# Substitutions at the interface between an antibody Fv and a Treponema DUF3791 protein

## The starting interface

The starting design was an antibody Fv that sat across a mostly helical face of a DUF3791 domain-containing protein from Treponema. All structures and effects on binding described here were computed predictions, not measurements.

Target sequence: MNESMQITFMQLRIIRMFAQKMNNSISQAASLLYENGALNFIRQCFDSLHLEGDEGVYEDVERFLNAKGVTVNA

Starting design: VH: QVQLQQPGAELVKPGASVKVSCKASGYTITNDFMYWVKQRPGQGLEWIGRIYPDGGWINYNQKFKGKATLTVDKSSSTAYMQLSSLTSEDSAVYYCAIMILTPYIDYSYWGQGTSVTVSS VL: DIVMTQSQKFMSTSVGDRVSVTCKASQNVDNYVAWYQQKPGQSPKALIYSASNRVSGVPDRFTGSGSGTDFTLTISNVQSEDLAEYFCQQTDWSRNTFGAGTKLELK

In silico complex, binder last:
């Protein structure tokens, strides 16, 4: 599996985790992450992020969003 | 060629603060993490924290919250770690690092380390 | 915190031997383990990430294995330049912890 596909799969897993924790649709979670630069953050930092499990990556994305002033509700 | 340049040594008094620099050359500090690691002889390695340069996002090891403060000056490509309220337990070698570990690229870059000595 | 235990502080070996450095996590960390080599007076060098993947430029005599709680770095055909200290690190849970290290010495 090439790196581009690995990045895409990580993005999709993280979108699903946000949808579940926020009780939102997949589409709503994807829009939130895309519009606030979180998907690009995952792409830019993939070499570091893939050293963590999905829960760790989720926390890093949550911190990224919080630093941009985006409120993420469960 | 990428290099992370740190001062070789810092001698400081107990109770004072020290700010250790880490200047990237041949590489602009960008959209990846800068990591800081502490090493005392016989104590191994401890992650202090990491900083994402854009936005100042920081992930501290809980052991070092309140002890270490991480910052980045992107215009000078320099990362900083400030240690406060120094004690003899803070005497150690401190490394900055860029940790990008892939099968395709050999670019795990570490500074040479800064030896911080807190006079007892 | 997750504790990474390297039960052997020192290991004796000879050039050409096969040696295995072990590391045990206090709880399941899946495959999120890295291994580092450090020679005296030098900064650490990453060897292995995600338990079994070699960092670019690392000789293939270095092999990482394991998952869950038990991890091993194996050095086949030990060379004199491999005499160093080796650390494991768990990278899961956004908090990184290192083992205390294992020094590889000549017999």
């Amino acid at each position: 599996m090439n790196e581009s596909m690995q990045i895409t799969f990580m993005q999709l897993r993280i979108i699903r985790m946000f949808a579940q924790k926020m009780n939102n649709s997949i589409s709503q979670a994807a829009s939130l992450l895309y519009e606030n630069g979180a998907l690009n953050f995952i792409r830019q930092c993939f070499d570091s992020l893939h050293l963590e499990g999905d829960e760790g990556v989720y926390e890093d994305v949550e911190r990224f969003l919080n630093a941009k002033g985006v409120t993420v509700n469960a | 060629q990428v290099q992370l340049q740190q001062p070789g040594a810092e001698l400081v008094k107990p109770g004072a603060s020290v700010k250790v620099s880490c200047k990237a050359s041949g590489y602009t500090i960008t959209n990846d993490f800068m990591y800081w690691v502490k090493q005392r002889p016989g104590q191994g390695l401890e992650w202090i924290g990491r900083i994402y340069p854009d936005g100042g996002w920081i992930n501290y090891n809980q052991k070092f919250k309140g002890k270490a403060t991480l910052t980045v000056d992107k215009s000078s490509s320099t990362a900083y770690m400030q240690l406060s309220s120094l004690t003899s337990e803070d005497s150690a070698v401190y490394y900055c690092a860029i940790m990008i570990l892939t099968p395709y690229i050999d670019y795990s870059y570490w500074g040479q380390g800064t030896s911080v000595t807190v006079s007892s | 915190d997750i504790v990474m235990t390297q039960s052997q502080k020192f290991m004796s070996t000879s050039v050409g031997d096969r040696v295995s450095v072990t590391c045990k996590a206090s709880q399941n960390v899946d495959n999120y383990v890295a291994w580092y080599q450090q020679k005296p007076g030098q900064s650490p060098k990453a060897l292995i990430y995600s338990a079994s993947n070699r960092v670019s430029g690392v000789p293939d005599r270095f092999t990482g294995s394991g998952s869950g709680t038990d991890f091993t770095l194996t050095i086949s055909n030990v060379q004199s330049e491999d005499l160093a200290e080796y650390f494991c690190q768990q990278t899961d849970w956004s908090r990184n912890t290192f083992g205390a290290g294992t020094k590889l010495e000549l017999k």

Binder residues carry the prefix HC (heavy chain) or LC (light chain), and residues without a prefix belong to the target. Numbering is sequential along each chain and follows no antibody scheme.

HC Phe33 and HC Tyr52 covered a hydrophobic patch formed by target Phe41, Cys45 and Phe64, while HC Trp57 lay against Asp60 and Arg63. HC Arg50 formed salt bridges with Glu52 and Asp60, and HC Asp32 hydrogen-bonded to Ser48. Target Leu51 was surrounded by HC Leu101, LC Tyr32 and LC Tyr49. LC Thr91 hydrogen-bonded to its backbone, and LC Ser94 to Glu59.

Each trial was built on, and compared with, the best design up to that point, called the parent.

## Contacts around target Cys45, Ser48 and Leu51

In trial 1, HC aspartate 32 to serine and LC tyrosine 32 to phenylalanine were evaluated together, and the prediction was strongly unfavorable. The aspartate had bonded to Ser48, and the tyrosine had covered Leu51, Glu52 and Gly53. The variant could not be placed reliably on the target, so contacts did not reveal whether the lost carboxylate or the lost phenolic hydroxyl mattered more.

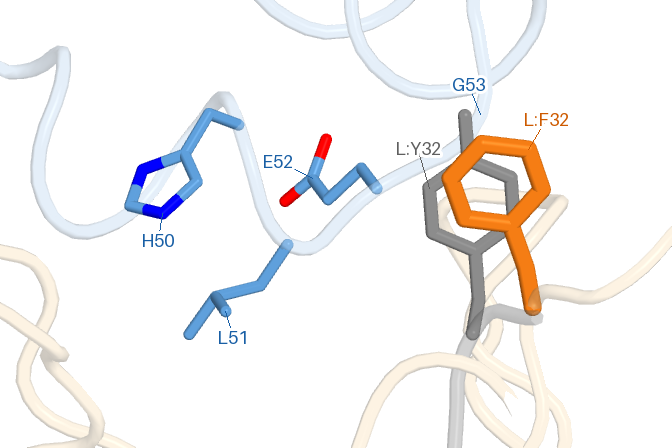
LC tyrosine 32 to phenylalanine beside target His50 through Gly53, with the old side chain gray, the new one orange and target residues blue. Each close-up shows one of several predicted models, with close polar atoms joined by dashes; the text goes by what most predictions agree on, which may be fewer bonds.

In trial 2, the predicted effect of HC tyrosine 52 to methionine with HC methionine 99 to proline was highly detrimental. The tyrosine had rested on the hydrophobic patch, whereas the original methionine only grazed Ser48. No dependable arrangement emerged. Losing a flat ring and constraining the CDR-H3 backbone were both plausible causes.

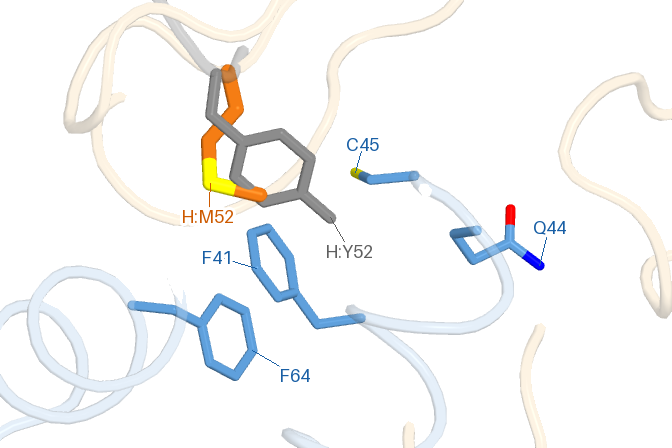
HC tyrosine 52 to methionine beside target Phe41, Gln44, Cys45 and Phe64.

In trial 3, the variant carrying HC asparagine 31 to lysine and HC aspartate 32 to asparagine was predicted to bind far worse. HC Asn31 had only brushed Gln44 and Cys45, next to the bond between HC Asp32 and Ser48. The substitutions made CDR-H1 more positive, but an uncertain placement left their structural effect unexplained.

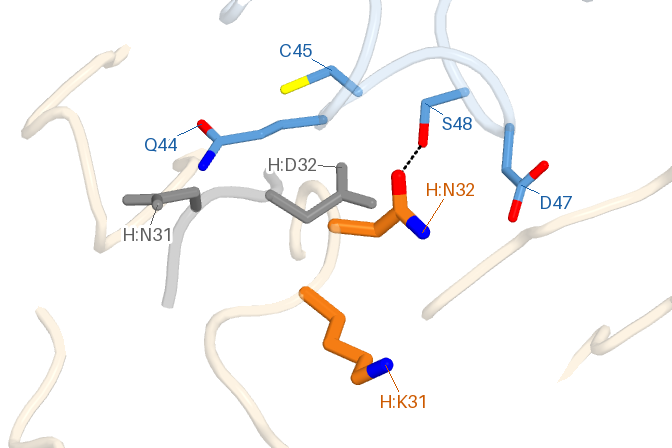
HC asparagine 31 to lysine and HC aspartate 32 to asparagine near target Gln44, Cys45, Asp47 and Ser48.

In trial 4, incorporating HC aspartate 32 to histidine, HC tryptophan 57 to phenylalanine and LC threonine 91 to tyrosine was expected to reduce affinity sharply. The new contacts were unresolved. Rings had replaced two small hydrogen-bonding residues and may have crowded Ser48 and Leu51, while the phenylalanine offered Asp60 and Arg63 less surface.

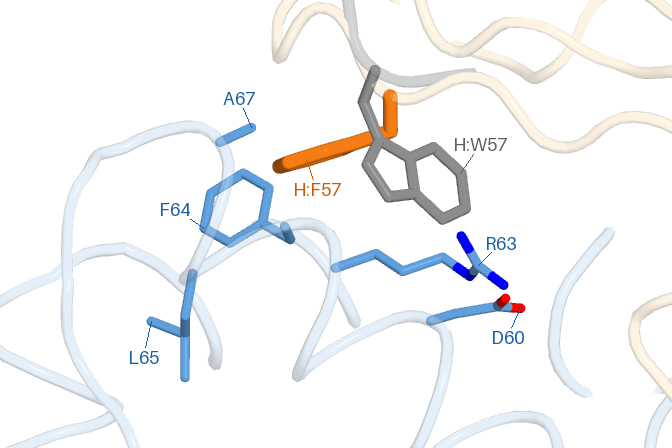
HC tryptophan 57 to phenylalanine, overlaid on the parent's pose near target Asp60, Arg63, Phe64 and Ala67.

When trial 5 introduced HC tyrosine 107 to phenylalanine, LC tyrosine 32 to phenylalanine and LC serine 94 to asparagine, predicted binding weakened greatly. HC Tyr107 had made no steady contact, unlike LC Tyr32 at the Glu52 loop and LC Ser94 at Glu59. As in trial 1, no reliable complex was obtained, which cast suspicion on the shared LC Phe32 without isolating it.

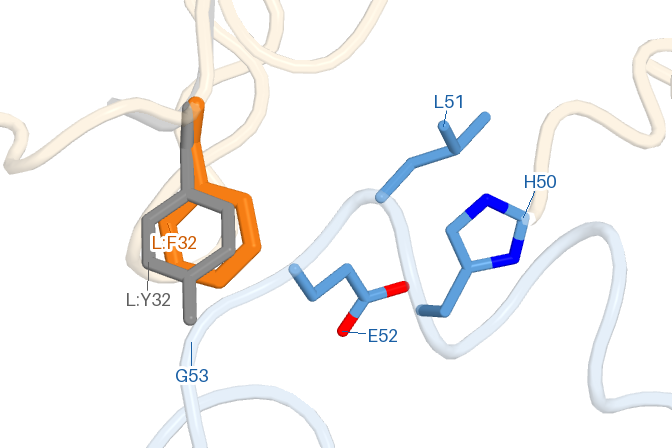
LC tyrosine 32 to phenylalanine, overlaid on the parent's pose beside target His50 through Gly53.

Trial 6 evaluated HC phenylalanine 33 to leucine, LC tyrosine 32 to leucine and LC serine 50 to proline, and the prediction was roughly neutral. The binder shifted. HC Leu33 met Gln44 and Cys45 instead of Phe41, Cys45 and Ser48, and LC Leu32 moved to Arg43. LC Pro50 lost the serine's slight contact with His50 and Leu51, while HC Asn59 gained a hydrogen bond to Ser48. These exchanges apparently balanced, and the parent was retained.

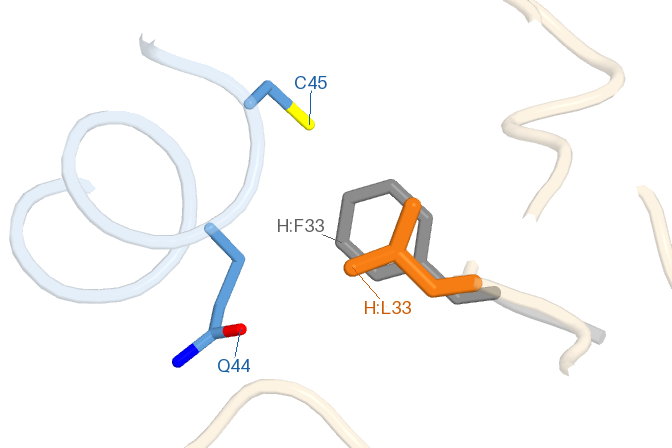
HC phenylalanine 33 to leucine beside target Gln44 and Cys45, with the parent overlaid on the new pose.

In trial 7, the modelled effect of HC phenylalanine 33 to proline, HC leucine 101 to proline and LC tyrosine 32 to tryptophan was detrimental. All three original residues had covered the hydrophobic patch or Leu51. The prolines may have distorted their loops, although the variant's position was too uncertain to tell.

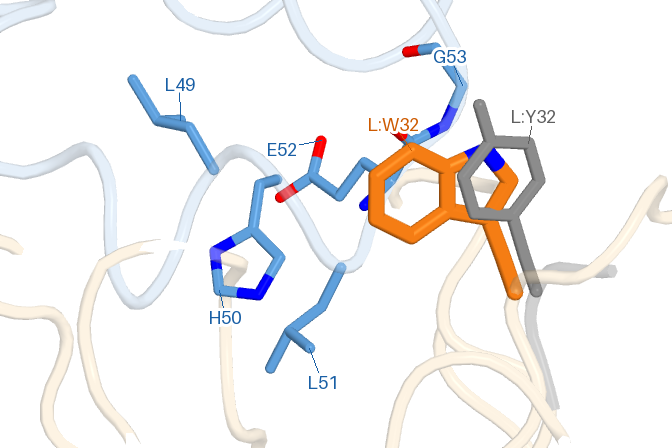
LC tyrosine 32 to tryptophan, overlaid on the parent's pose beside target Leu49 through Gly53.

## CDR-L3, CDR-H2 and the acidic surface

In trial 8, the variant with HC methionine 99 to lysine, LC threonine 91 to serine and LC aspartate 92 to tyrosine was predicted to bind far better. LC Asp92 had scarcely reached Glu52, whereas LC Tyr92 lay against Gly53 and Glu55, hydrogen-bonded to Glu55 and made a backbone-to-backbone bond with Gly53. LC Ser91 preserved the bond to Leu51, and HC Lys99 made only marginal contact. As the binder shifted, HC Asp32 bonded to the Ser48 backbone, HC Asn59 reached Arg63, and HC Trp57 exchanged Asp60 for Phe64.

Replacing a negative charge near two glutamates with a polar aromatic ring offered a likely explanation, although no substitution was tested alone. All three were carried forward in the new parent.

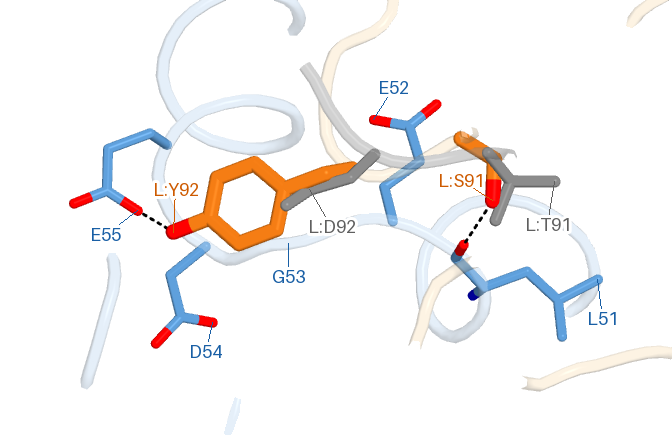
LC aspartate 92 to tyrosine and LC threonine 91 to serine beside target Leu51 through Glu55.

In trial 9, incorporating HC tyrosine 52 to phenylalanine and LC serine 94 to isoleucine greatly reduced predicted affinity. In this parent, HC Tyr52 hydrogen-bonded to Gln44, and LC Ser94 to Asp60 and Arg63. Removing both hydroxyls probably sacrificed polar contacts, but no trustworthy structure was available to show it.

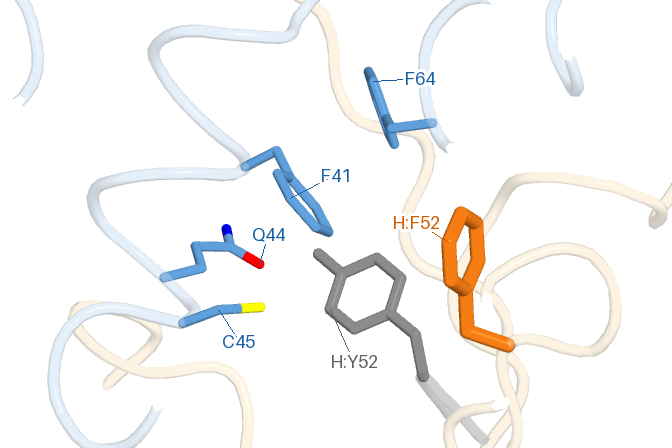
HC tyrosine 52 to phenylalanine beside target Phe41, Gln44, Cys45 and Phe64.

When trial 10 introduced LC tyrosine 32 to asparagine and LC serine 94 to asparagine, modelled binding weakened severely. LC Asn32 still touched Glu52 but lost the tyrosine's bond to that residue's backbone and its coverage of Leu51 and Gly53. LC Asn94 touched Glu52 and kept the bond to Asp60, but not to Arg63. Heavy-chain contacts with Arg63, Phe64 and Ala67 were also lost. A small amide seemed a poor replacement for the ring on this loop.

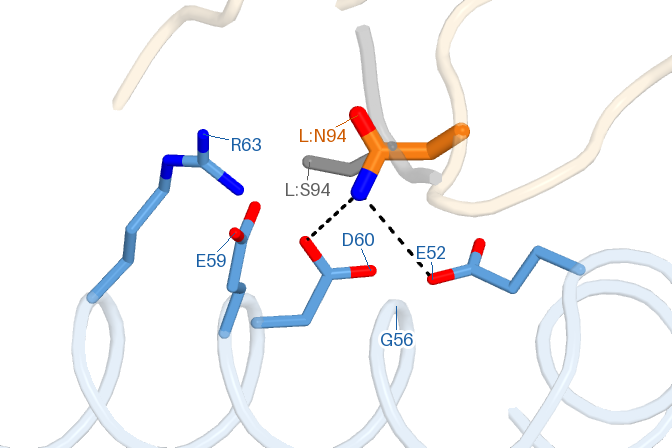
LC serine 94 to asparagine near target Glu52, Glu59, Asp60 and Arg63.

Trial 11 evaluated HC arginine 50 to asparagine with HC tyrosine 52 to phenylalanine, and the prediction was unfavorable. The short, neutral asparagine lost the salt bridges to Glu52 and Asp60. The binder sat differently, with HC Phe52 on Phe64 and Ala67 and away from Phe41, Gln44 and Cys45. The arginine's charge, the tyrosine's hydroxyl or both may have helped set the orientation.

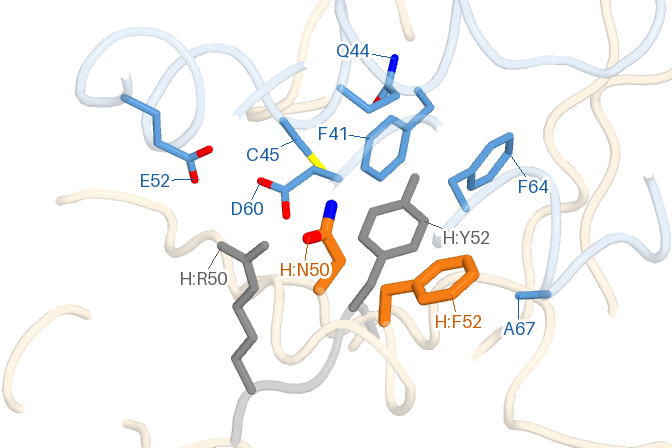
HC arginine 50 to asparagine and HC tyrosine 52 to phenylalanine with target Phe41, Glu52, Asp60, Phe64 and Ala67.

In trial 12, the variant with HC aspartate 54 to glycine, LC tyrosine 92 to aspartate and LC arginine 95 to serine was predicted to bind far worse. The binder reoriented, and LC Asp92 formed a salt bridge with Arg43 in place of the tyrosine's contacts with Gly53 and Glu55. The other two positions made little or no contact before or after, which supported a role for LC Tyr92 without proving it.

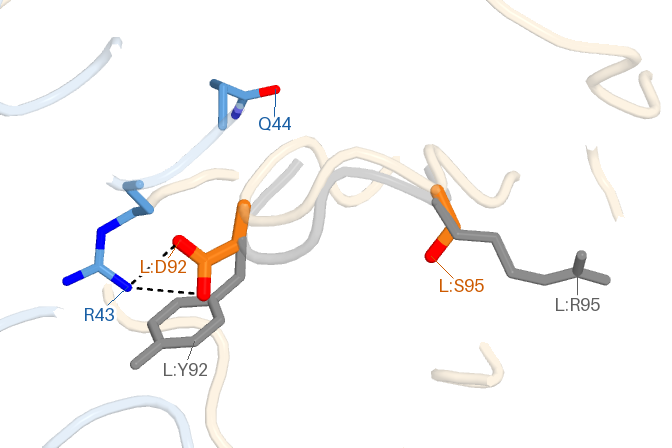
LC tyrosine 92 to aspartate and LC arginine 95 to serine with target Arg43 and Gln44, the parent overlaid on the new pose.

## CDR-H3 and the heavy-chain aromatic residues

In trial 13, incorporating HC phenylalanine 33 to serine, HC isoleucine 100 to aspartate and HC tyrosine 107 to lysine was expected to lower affinity drastically. The original residues had lain against Phe41 and Cys45, Asp47 and Ser48, and Leu51, respectively. The variant had no well-defined placement. Stripping away hydrophobic surface and putting a carboxylate near Asp47 could both have contributed.

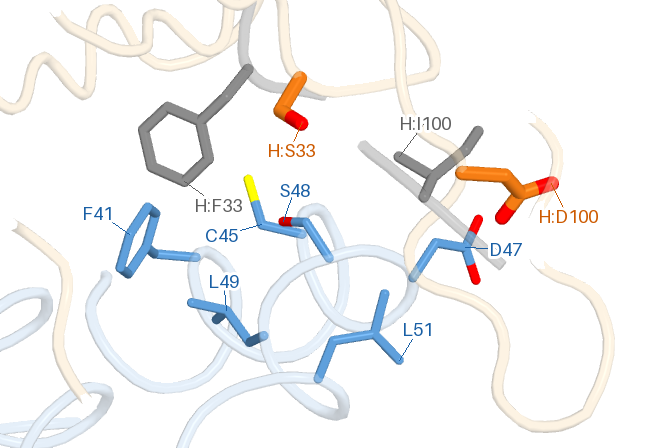
HC phenylalanine 33 to serine and HC isoleucine 100 to aspartate, overlaid on the parent's pose near target Phe41, Cys45, Asp47 and Ser48.

When trial 14 introduced HC tryptophan 57 to tyrosine and HC leucine 101 to tyrosine, predicted binding improved. HC Tyr57 kept contact with Phe41, Arg63 and Phe64, gave up Ala67, and added packing and a hydrogen bond at Asp60. HC Tyr101 left Leu51 and lost a backbone bond to His50, but spread across Glu3, Phe46, Asp47 and His50, bonded to Gln6 and retained a backbone bond to Asp47.

Elsewhere, HC Asp32 bonded to the Asp47 backbone, HC Phe33 reached Leu49 and HC Tyr35 met Ser48, while HC Tyr52 lost its bond to Gln44. Tyrosine plausibly suited both partly polar sites by combining a ring with a hydroxyl. Both substitutions passed into the new parent.

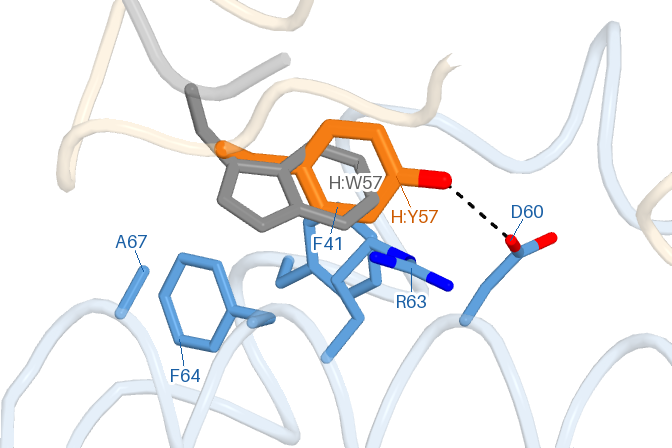
HC tryptophan 57 to tyrosine beside target Phe41, Asp60, Arg63, Phe64 and Ala67.

In trial 15, the computed effect of HC aspartate 106 to threonine with HC tyrosine 107 to arginine was detrimental. The threonine lost the aspartate's hydrogen bond to His50, whereas HC position 107 made no steady contact in either design. Despite gains at Leu51 and Gly56, HC Tyr101 lost Glu3 and Gln6, and HC Asp32 lost its bond to Asp47. HC Asp106 may therefore have helped position CDR-H3.

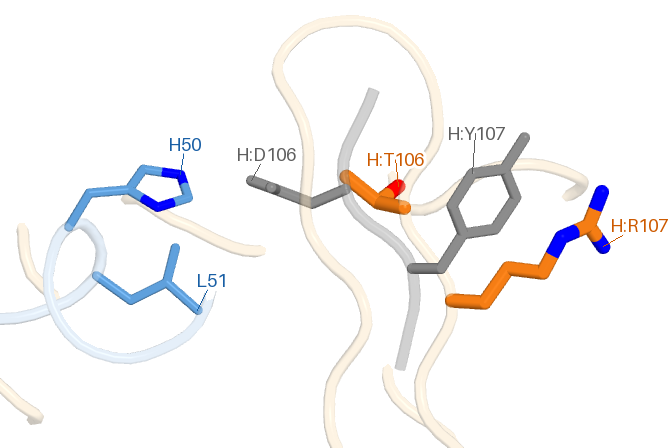
HC aspartate 106 to threonine and HC tyrosine 107 to arginine near target His50 and Leu51.

## The CDR-L3 edge near target Glu55 and Glu59

In trial 16, the variant with HC glycine 55 to leucine, LC tryptophan 93 to threonine and LC arginine 95 to proline was predicted to bind far worse. The tryptophan had lain across Glu55 and Glu59, whereas the threonine only hydrogen-bonded to Glu59. LC position 95 remained out of contact. HC Leu55 reached Phe41 and Gln44, and CDR-H2 gained hydrogen bonds, but HC Asp32 lost Cys45 and the backbones of Asp47 and Ser48. The gains apparently failed to offset the losses.

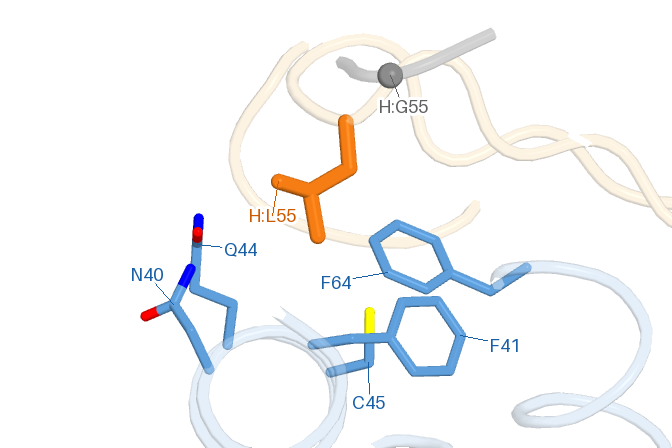
HC glycine 55 to leucine near target Phe41, Gln44, Cys45 and Phe64, with the parent overlaid on the new pose.

In trial 17, incorporating HC serine 108 to aspartate and LC tryptophan 93 to threonine sharply reduced predicted affinity. Neither residue at HC position 108 contacted the target steadily, and LC Thr93 merely skimmed Gly56. Although CDR-H3 gained contacts, HC Asp32 and HC Tyr35 lost hydrogen bonds around Ser48, and HC Lys65 approached the similarly charged Arg63. The cost thus seemed to extend beyond the missing indole ring.

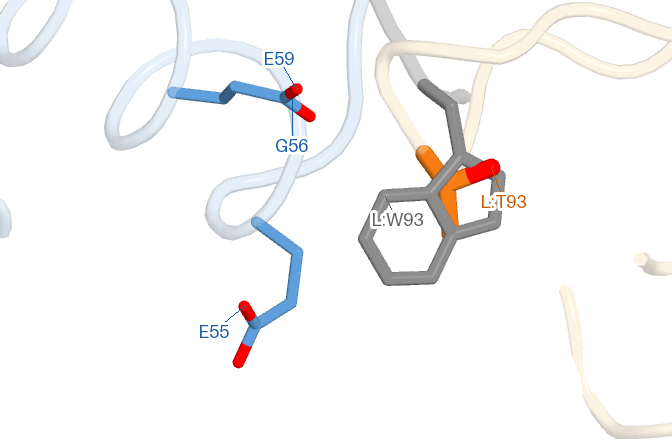
LC tryptophan 93 to threonine beside target Glu55, Gly56 and Glu59.

When trial 18 introduced HC aspartate 106 to threonine and LC tryptophan 93 to threonine, modelled binding weakened greatly. The bond to His50 and the HC Tyr101 contacts with Glu3 and Gln6 disappeared, as in trial 15. LC Thr93 only grazed Gly56 and Glu59, although its neighbors gained backbone bonds. Every variant containing this threonine fared far worse, suggesting that the broad indole mattered, though it was never replaced alone.

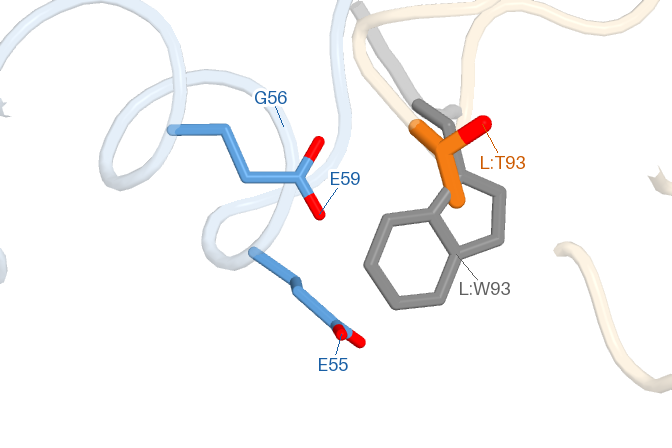
LC tryptophan 93 to threonine in trial 18, with target Glu55, Gly56 and Glu59.

## The assembled interface

The best design was that of trial 14, which combined HC Tyr57, HC Lys99, HC Tyr101, LC Ser91 and LC Tyr92. It was predicted to bind far better than the starting design, and its interface was modelled with moderate confidence.

Final design: VH: QVQLQQPGAELVKPGASVKVSCKASGYTITNDFMYWVKQRPGQGLEWIGRIYPDGGYINYNQKFKGKATLTVDKSSSTAYMQLSSLTSEDSAVYYCAIKIYTPYIDYSYWGQGTSVTVSS VL: DIVMTQSQKFMSTSVGDRVSVTCKASQNVDNYVAWYQQKPGQSPKALIYSASNRVSGVPDRFTGSGSGTDFTLTISNVQSEDLAEYFCQQSYWSRNTFGAGTKLELK

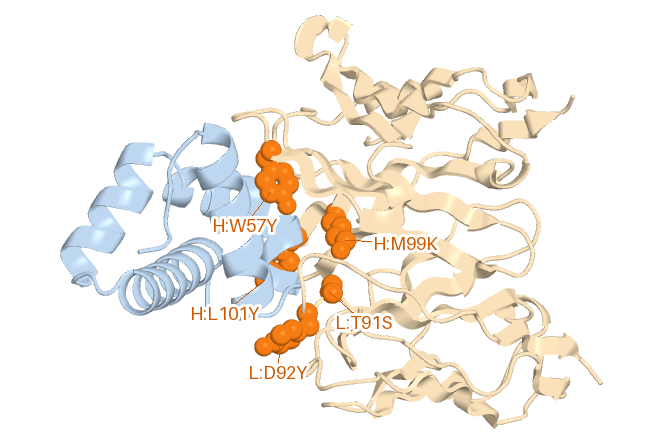
The final complex, with the target pale blue, the binder pale orange and side chains that differ from the start as orange spheres.

The predictions favored broad aromatic coverage. HC Phe33, HC Tyr52 and HC Tyr57 covered the hydrophobic patch, HC Tyr101 spanned Phe46, His50 and the N-terminal helix, and LC Tyr32 and LC Tyr49 joined HC Lys99 around Leu51. At the acidic edge formed by Glu55 and Glu59, the preferred residues were the uncharged LC Tyr92 and LC Trp93.

They also favored a positive HC Arg50 between Glu52 and Asp60, and compact hydrogen-bonding residues elsewhere: HC Asp32 at Ser48, HC Asp106 at His50, LC Ser91 at the Leu51 backbone and LC Ser94 at Glu59. With the caveat that substitutions always came in groups, the predictions argued against removing these polar partners, exchanging interface rings for small polar side chains, adding carboxylates beside the target's acidic residues, or placing proline in the heavy-chain contact loops.